# Redesigning a minibinder for a PHD zinc finger protein

The target is a PHD-type zinc finger protein from flowering plants (Mesangiospermae). Its site combines a helix bearing hydrophobic and charged side chains with neighboring loops. A structure prediction model supplies every structure and outcome here; none is measured.

Target: MSKKSNEEDLAEGYCFICKDGGNLRVCDFRNCLKAYHPDCLDKDPIFLESDECWTCGWHYCCICKRAAAIQCYCCPKSVCGTDSCIKEAVFVQVKKKAKGFCSHCLKLAILIEENKDVDSDGVRSV

Starting binder, 90 residues: GPMSRIEYVREVLREEGLLEEIKIIKKKLKKLAAENFERMVKEGIDISPEIKRLFDTAMTSKNVATIADALVDFKEAAVAEGIEINIDVN

The two are predicted to dock like this:
Amino acid sequence: MSKKSNEEDLAEGYCFICKDGGNLRVCDFRNCLKAYHPDCLDKDPIFLESDECWTCGWHYCCICKRAAAIQCYCCPKSVCGTDSCIKEAVFVQVKKKAKGFCSHCLKLAILIEENKDVDSDGVRSV
Amino acid sequence: GPMSRIEYVREVLREEGLLEEIKIIKKKLKKLAAENFERMVKEGIDISPEIKRLFDTAMTSKNVATIADALVDFKEAAVAEGIEINIDVN
Repeated sequence: MSKKSNEEDLAEGYCFICKDGGNLRVCDFRNCLKAYHPDCLDKDPIFLESDECWTCGWHYCCICKRAAAIQCYCCPKSVCGTDSCIKEAVFVQVKKKAKGFCSHCLKLAILIEENKDVDSDGVRSV
Repeated sequence: GPMSRIEYVREVLREEGLLEEIKIIKKKLKKLAAENFERMVKEGIDISPEIKRLFDTAMTSKNVATIADALVDFKEAAVAEGIEINIDVN
């Protein structure tokens, strides 16, 4: 685990679920770097002190729990890539990427994209 | 909080260079909704009031937040009702 301390230094400073800071546990999956509040995972605060290897839900299909093939860019939802799980989760893959958007994050992304176009025309949304 | 989530998504879109891709996905979702709704009408599928309302909102609203919700919720409602739809956005 030669990169473990370096990964903690590079880990995100915000919970991948709620996007707030605080005391976070970092996922042990290599190069993931996502971090979480214990209570956002429905875990006791003692989870911050656990020595056990732990990997977050971003690596497992939210429908069938098998290995994730497509991960949401913005939250720990993911899908295994089968058509039935993609359909049920209403997941959208970015073309030729192993990443995409769950429905909630896609709604936010569309909202942001629309506001950027309005700003470029001199009409502002603040 | 909600503002933290919006800013996180904004930063991801910037870092990954995804604004143009979101524009493409949005256009595909509108096209898929129109194609599926038209097919449902032609095939005589009994279209629930909820699906019709979501389709109308997605195609006619001027409110960006309402359009985003309606496009995604149209897809979810059609799947939940067991209606065969073409959802090939990927």

Each design mutates the parent, the best design so far, and its mutations carry forward only if it becomes the new parent. Residues belong to the binder unless marked as the target's.

## Glutamate in place of Tyr8, phenylalanine in place of Leu18, methionine in place of Glu21

How do these mutations in helices 1 and 2 fare?

Result: They are predicted to be severely damaging. In the parent, Tyr8 lies against target Phe16, Lys19 and Cys74, while Leu18 and Glu21 meet target Val94. The mutant cannot be placed reliably, so its contacts offer no explanation.

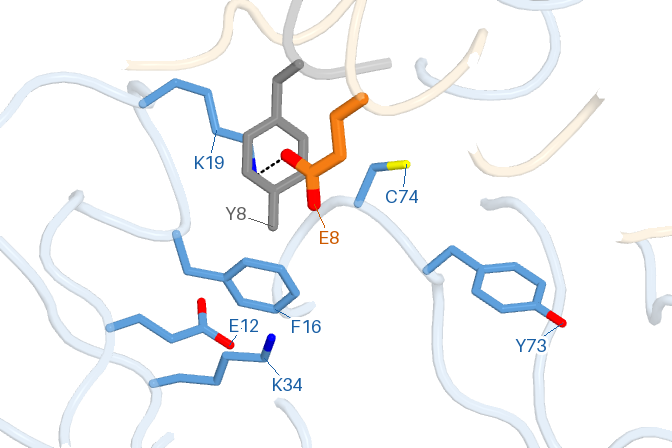
Glutamate (orange) in place of Tyr8 (gray), with target Phe16, Lys19 and Cys74 (blue). Throughout, dashed lines are the polar contacts of just the one model drawn; the text counts only contacts that most of the models share.

## Alanine in place of Arg5, aspartate in place of Glu16, arginine in place of Lys26

What follows from changing charged residues on those helices?

Result: The mutations are predicted to be tolerated. Ala5 nearly loses target Lys19 and Leu108, but Asp16 still meets target Tyr73, and Arg26 preserves the salt bridges to target Glu113 and Glu114.

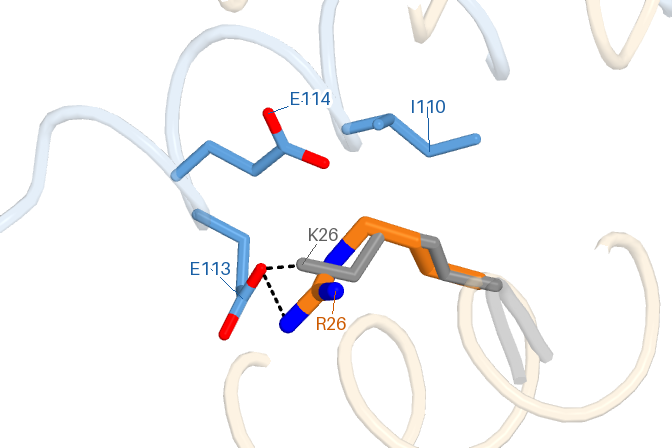
Arginine in place of Lys26, with target Ile110, Glu113 and Glu114.

## Serine in place of Tyr8, phenylalanine in place of Ile25, threonine in place of Val72

What if packing residues change across helices 1, 2 and 4?

Result: This is a poorer predicted binder. Ser8 retains only target Lys19, Phe25 trades target Leu106 for Val94, and Thr72 releases target Ser103 and Leu106. Lost hydrophobic packing may be responsible, though no mutation is isolated.

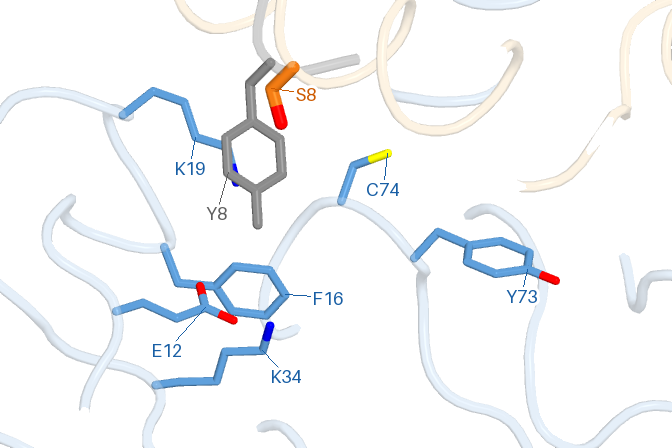
Serine in place of Tyr8, with target Phe16, Lys19 and Cys74.

## Valine in place of Leu18, histidine in place of Lys23, tryptophan in place of Ala68

How does a large ring on helix 4 combine with shorter helix 2 side chains?

Result: Predicted binding is about unchanged. The binder shifts, and position 68 leaves target Ile110 for a patch including Val90, Val92 and Leu106. Losses may offset this: Val18 misses target Val94 and Phe101, and His23 lacks the salt bridge to target Asp117.

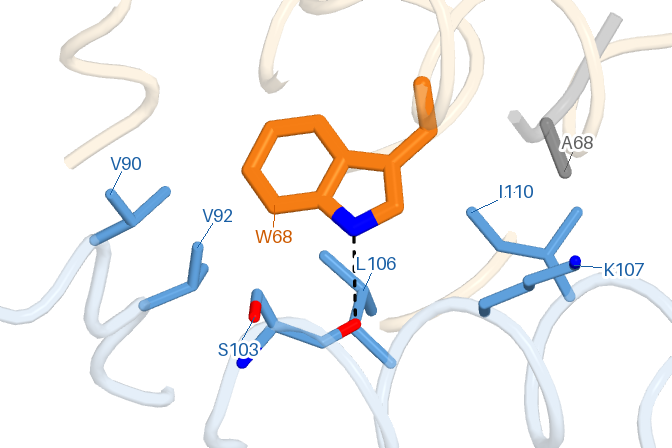
Tryptophan in place of Ala68, parent overlaid on the new pose, with target Val90, Leu106 and Ile110.

## Leucine in place of Ile87

Does branching matter in the C-terminal loop?

Result: The mutation is predicted to be harmless. Either isomer rests against target Lys87.

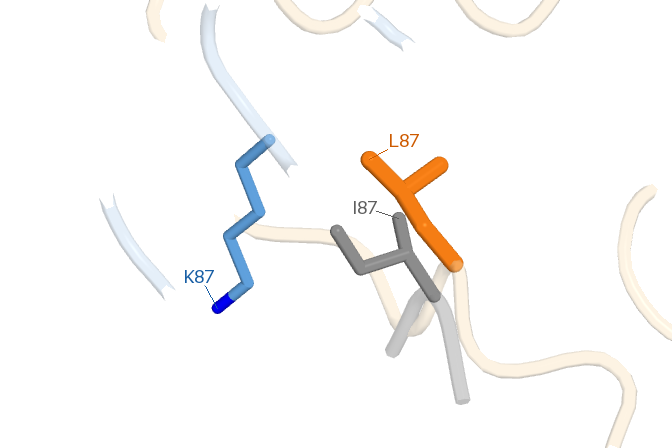
Leucine in place of Ile87, with target Lys87.

## Arginine in place of Ile67

What does a positive charge do here on helix 4?

Result: It is expected to enhance affinity, and this design becomes the parent. Ile67 has no stable target partner, whereas arginine's long, charged side chain reaches target Glu114. That salt bridge probably explains the gain, although some packing shifts elsewhere.

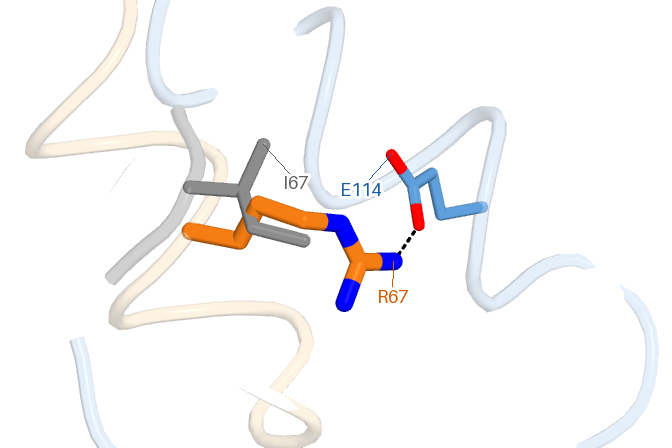
Arginine in place of Ile67, with target Glu114.

## Leucine in place of Lys26, alanine in place of Val79, aspartate in place of Asn90

What happens when helix 2 loses charge, helix 4 loses bulk and the tail gains an acid?

Result: The combination is computed to be strongly unfavorable. Leu26 still touches target Ile110 but cannot form salt bridges with target Glu113 and Glu114, a plausible cause. However, Ala79 also loses target Val90, and Asp90 loses a hydrogen bond to the target's Gln93 backbone.

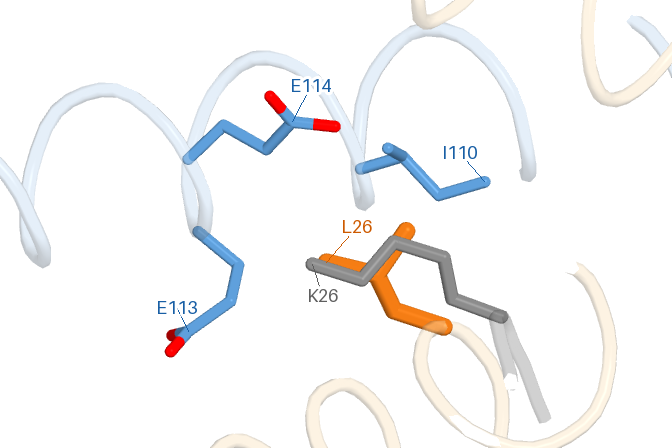
Leucine in place of Lys26, with target Ile110, Glu113 and Glu114.

## Methionine in place of Leu19

Does a longer side chain matter early in helix 2?

Result: Expected affinity holds steady. Met19 keeps target Glu113 and adds Lys116, while Val64 loses target Asn115.

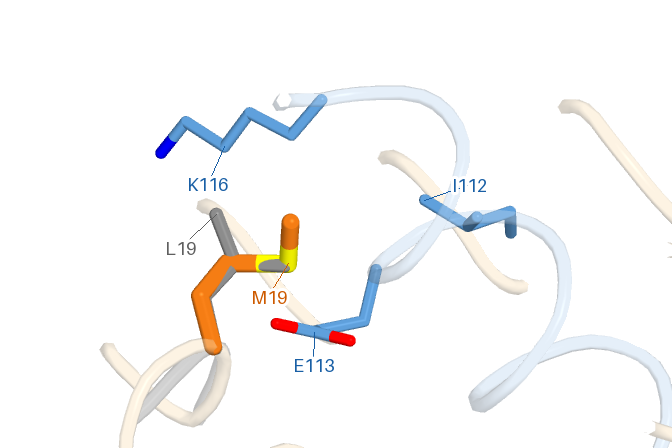
Methionine in place of Leu19, with target Glu113 and Lys116.

## Arginine in place of Lys42

What about exchanging basic residues farther along helix 2?

Result: The exchange is computed to be neutral. Neither side chain consistently reaches the target.

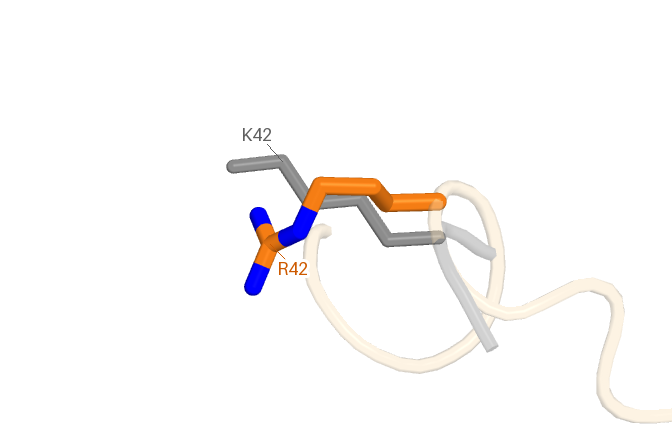
Arginine in place of Lys42, with no target residue near enough to draw.

## Proline in place of Gly1, phenylalanine in place of Tyr8, isoleucine in place of Val72

How do more hydrophobic residues fare at the N-terminus and in helices 1 and 4?

Result: They are predicted to be tolerated. Pro1 loses hydrogen bonds to target Cys18 and Asp20, and Phe8 loses tyrosine's bond to target Glu12. Phe8 and Ile72 preserve the parent's packing, which may matter more.

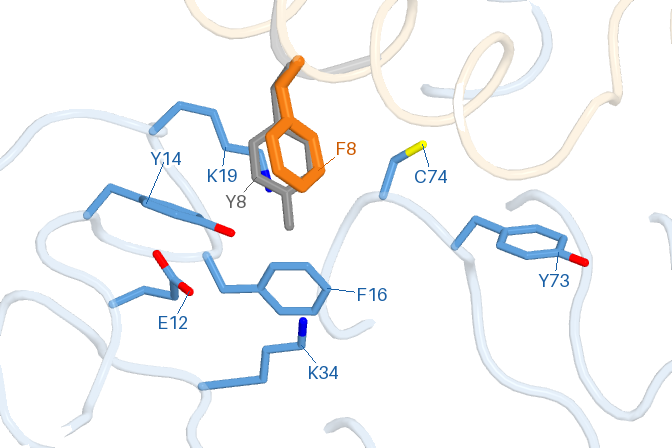
Phenylalanine in place of Tyr8, with target Glu12, Phe16 and Cys74.

## Phenylalanine in place of Tyr8, glutamate in place of Val12, arginine in place of Lys23

What if that ring comes with a nearby acid and a different base on helix 2?

Result: Predicted affinity changes little. Phe8 keeps tyrosine's packing and adds target Tyr14. Glu12, like valine, meets target Tyr73 and Cys74, and Arg23 stays against target Glu113.

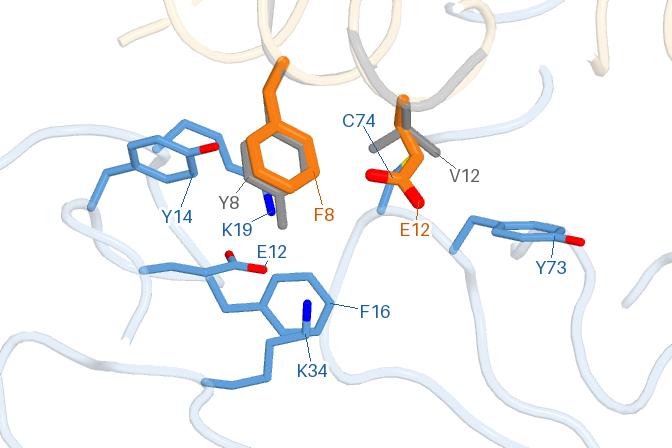
Phenylalanine in place of Tyr8 and glutamate in place of Val12, with target Tyr14, Tyr73 and Cys74.

## Glycine in place of Pro2, isoleucine in place of Leu13, phenylalanine in place of Lys75

How does a more flexible N-terminus combine with mutations in helices 1 and 4?

Result: The combination is predicted to be advantageous and becomes the parent. Ile13 keeps target Ala109 and Ile112 but loses Phe101. Phe75 meets target Val90 as lysine does, perhaps suiting that nonpolar partner better. Gly2 grazes the target loop around Lys19.

Elsewhere, Met3 gains a backbone hydrogen bond with target Lys19, Ile6 reaches target Leu111 and Leu29 reaches target Leu106, while hydrogen bonds to target Asp20 disappear. No single mutation can take the credit.

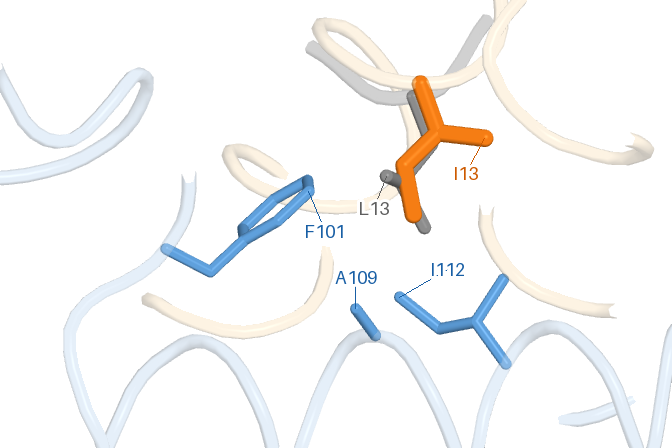
Isoleucine in place of Leu13, with target Phe101, Ala109 and Ile112.

## Arginine in place of Lys26

What does this helix 2 mutation do alone?

Result: It is predicted to be harmless. Both residues pair with target Glu113 and Glu114, suggesting that either positive group serves.

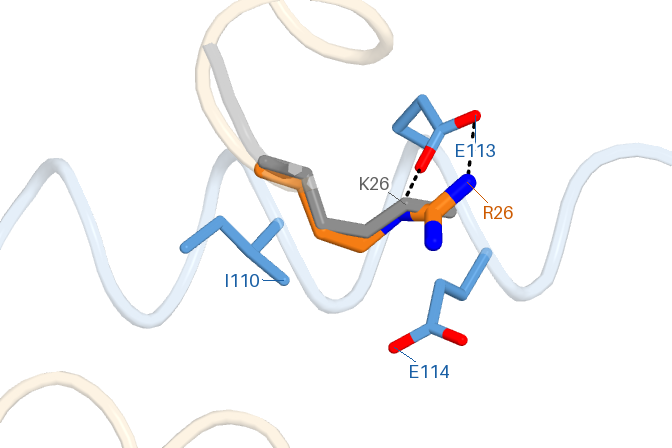
Arginine in place of Lys26, with target Ile110, Glu113 and Glu114.

## Tyrosine in place of Glu11, isoleucine in place of Val12, isoleucine in place of Ala68

Does extra bulk on helices 1 and 4 matter?

Result: Computed affinity stays similar. Position 11 remains off the interface, and Ile12 keeps valine's partners. Ile68 extends beyond target Ile110 to Lys107, Leu111 and Glu114, but Glu76 loses its salt bridge to target Lys107, possibly canceling any benefit.

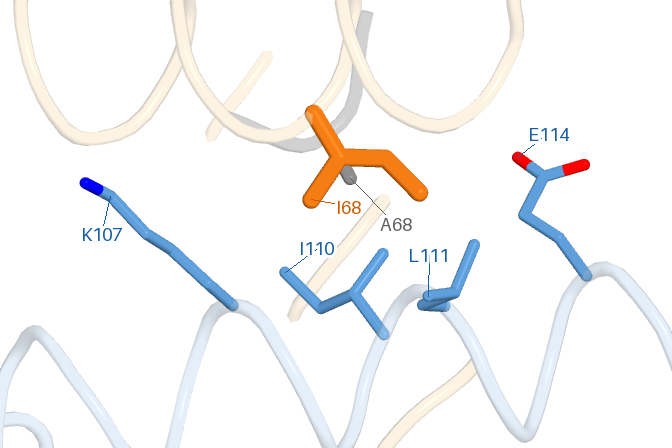
Isoleucine in place of Ala68, with target Lys107, Ile110 and Leu111.

## Leucine in place of Glu16

What does removing this charge from helix 1 do?

Result: It is predicted to be tolerated. Both side chains lean on target Tyr73, so the charge appears dispensable.

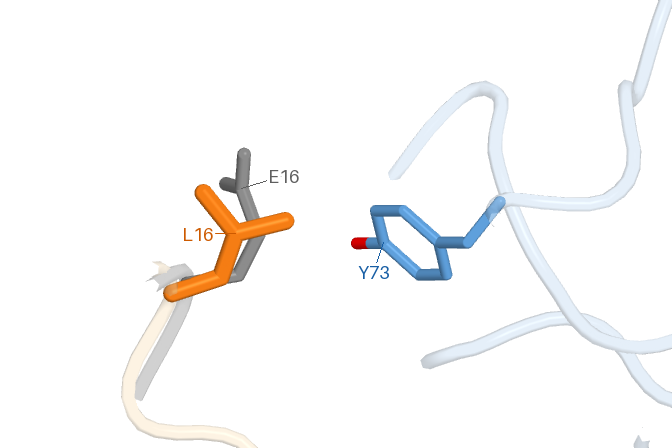
Leucine in place of Glu16, with target Tyr73.

## Phenylalanine in place of Leu29

How does an aromatic ring fare midway along helix 2?

Result: This is a comparable predicted binder. Phe29 retains target Leu106 and adds Val90 and Val92. The contacts do not explain why broader packing brings no gain.

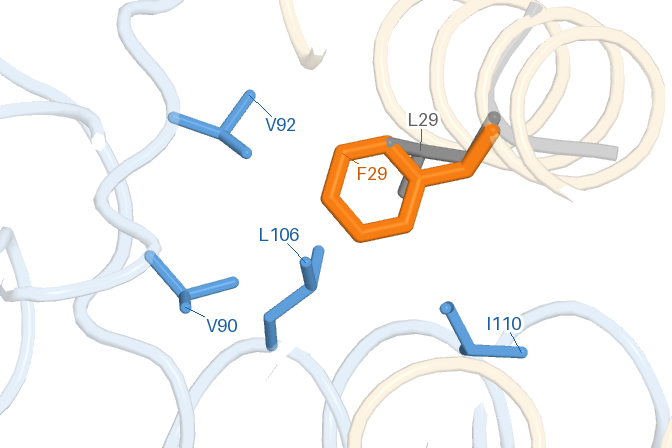
Phenylalanine in place of Leu29, with target Val90, Val92 and Leu106.

## Asparagine in place of Met3, methionine in place of Leu29, valine in place of Ile87

What if both terminal loops change along with helix 2?

Result: Little change in affinity is expected. Asn3 loses the backbone bond to target Lys19, while Gly1 and Ser4 regain target Asp20. Met29 adds target Val92 as Val87 gives up target Val90 and Val92.

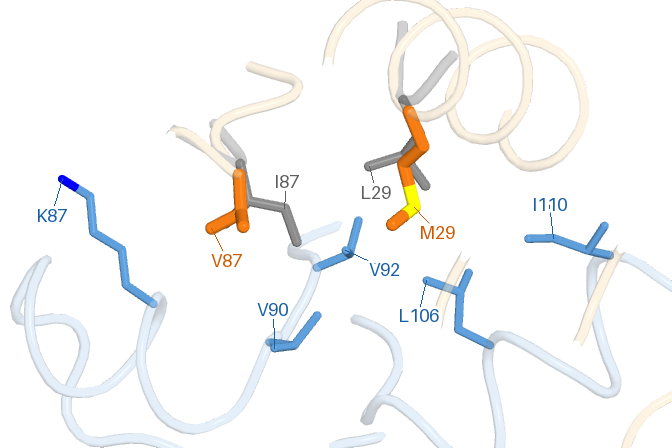
Valine in place of Ile87 and methionine in place of Leu29, with target Val90, Val92 and Leu106.

## Glutamate in place of Arg14, proline in place of Ala34, leucine in place of Ile87

What follows a helix 1 charge reversal, a helix 2 proline and altered branching in the tail?

Result: Together they are predicted to be harmless, although proline often disrupts helices. Positions 14 and 34 lack stable target contacts before and after. Leu87 keeps target Val90 but loses Lys87 and Val92, while Lys30 gains a salt bridge to target Glu114.

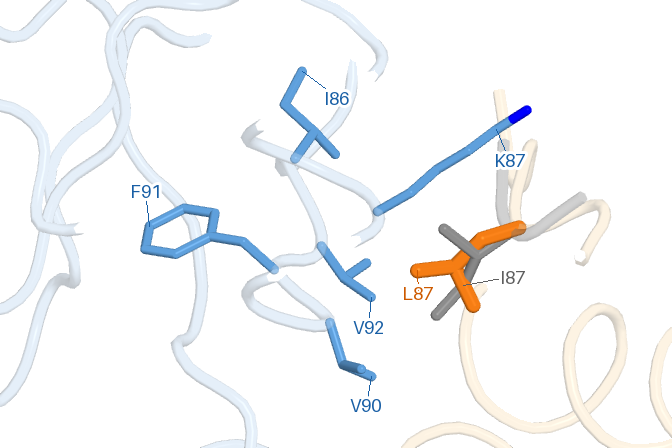
Leucine in place of Ile87, with target Lys87, Val90 and Val92.

## What this target wants from a binder

The best design, a far better predicted binder than the start, carries glycine in place of Pro2, isoleucine in place of Leu13, arginine in place of Ile67 and phenylalanine in place of Lys75.

Final binder: GGMSRIEYVREVIREEGLLEEIKIIKKKLKKLAAENFERMVKEGIDISPEIKRLFDTAMTSKNVATRADALVDFFEAAVAEGIEINIDVN

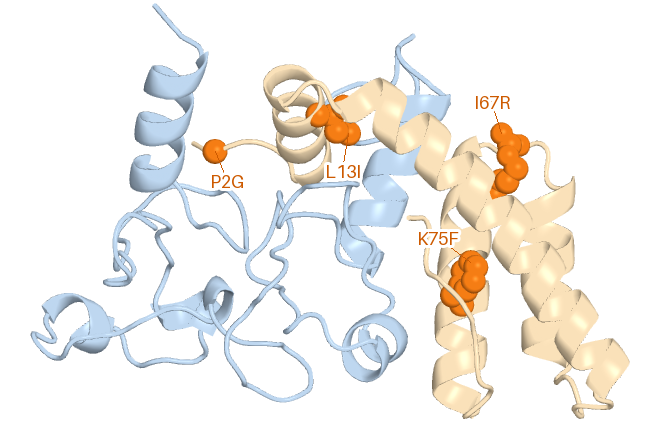
The final complex, with the target pale blue, the binder pale orange and mutated side chains as orange spheres.

The predictions favor positive charge facing the target's Glu113 and Glu114: lysine or arginine at binder position 26, and arginine at 67, the only gain isolated to one mutation. The favored interface also sets hydrophobic residues at 9, 13, 22 and 72 against the target helix, and at 75 and 87 against target Val90. Position 8 appears to prefer an aromatic ring against target Phe16 and Cys74, with the hydroxyl optional.

The predictions argue against a small or acidic residue at 8 and against leucine at 26, though each comes only alongside other mutations. Extra bulk at 29 or 68 widens contact without improving predicted binding.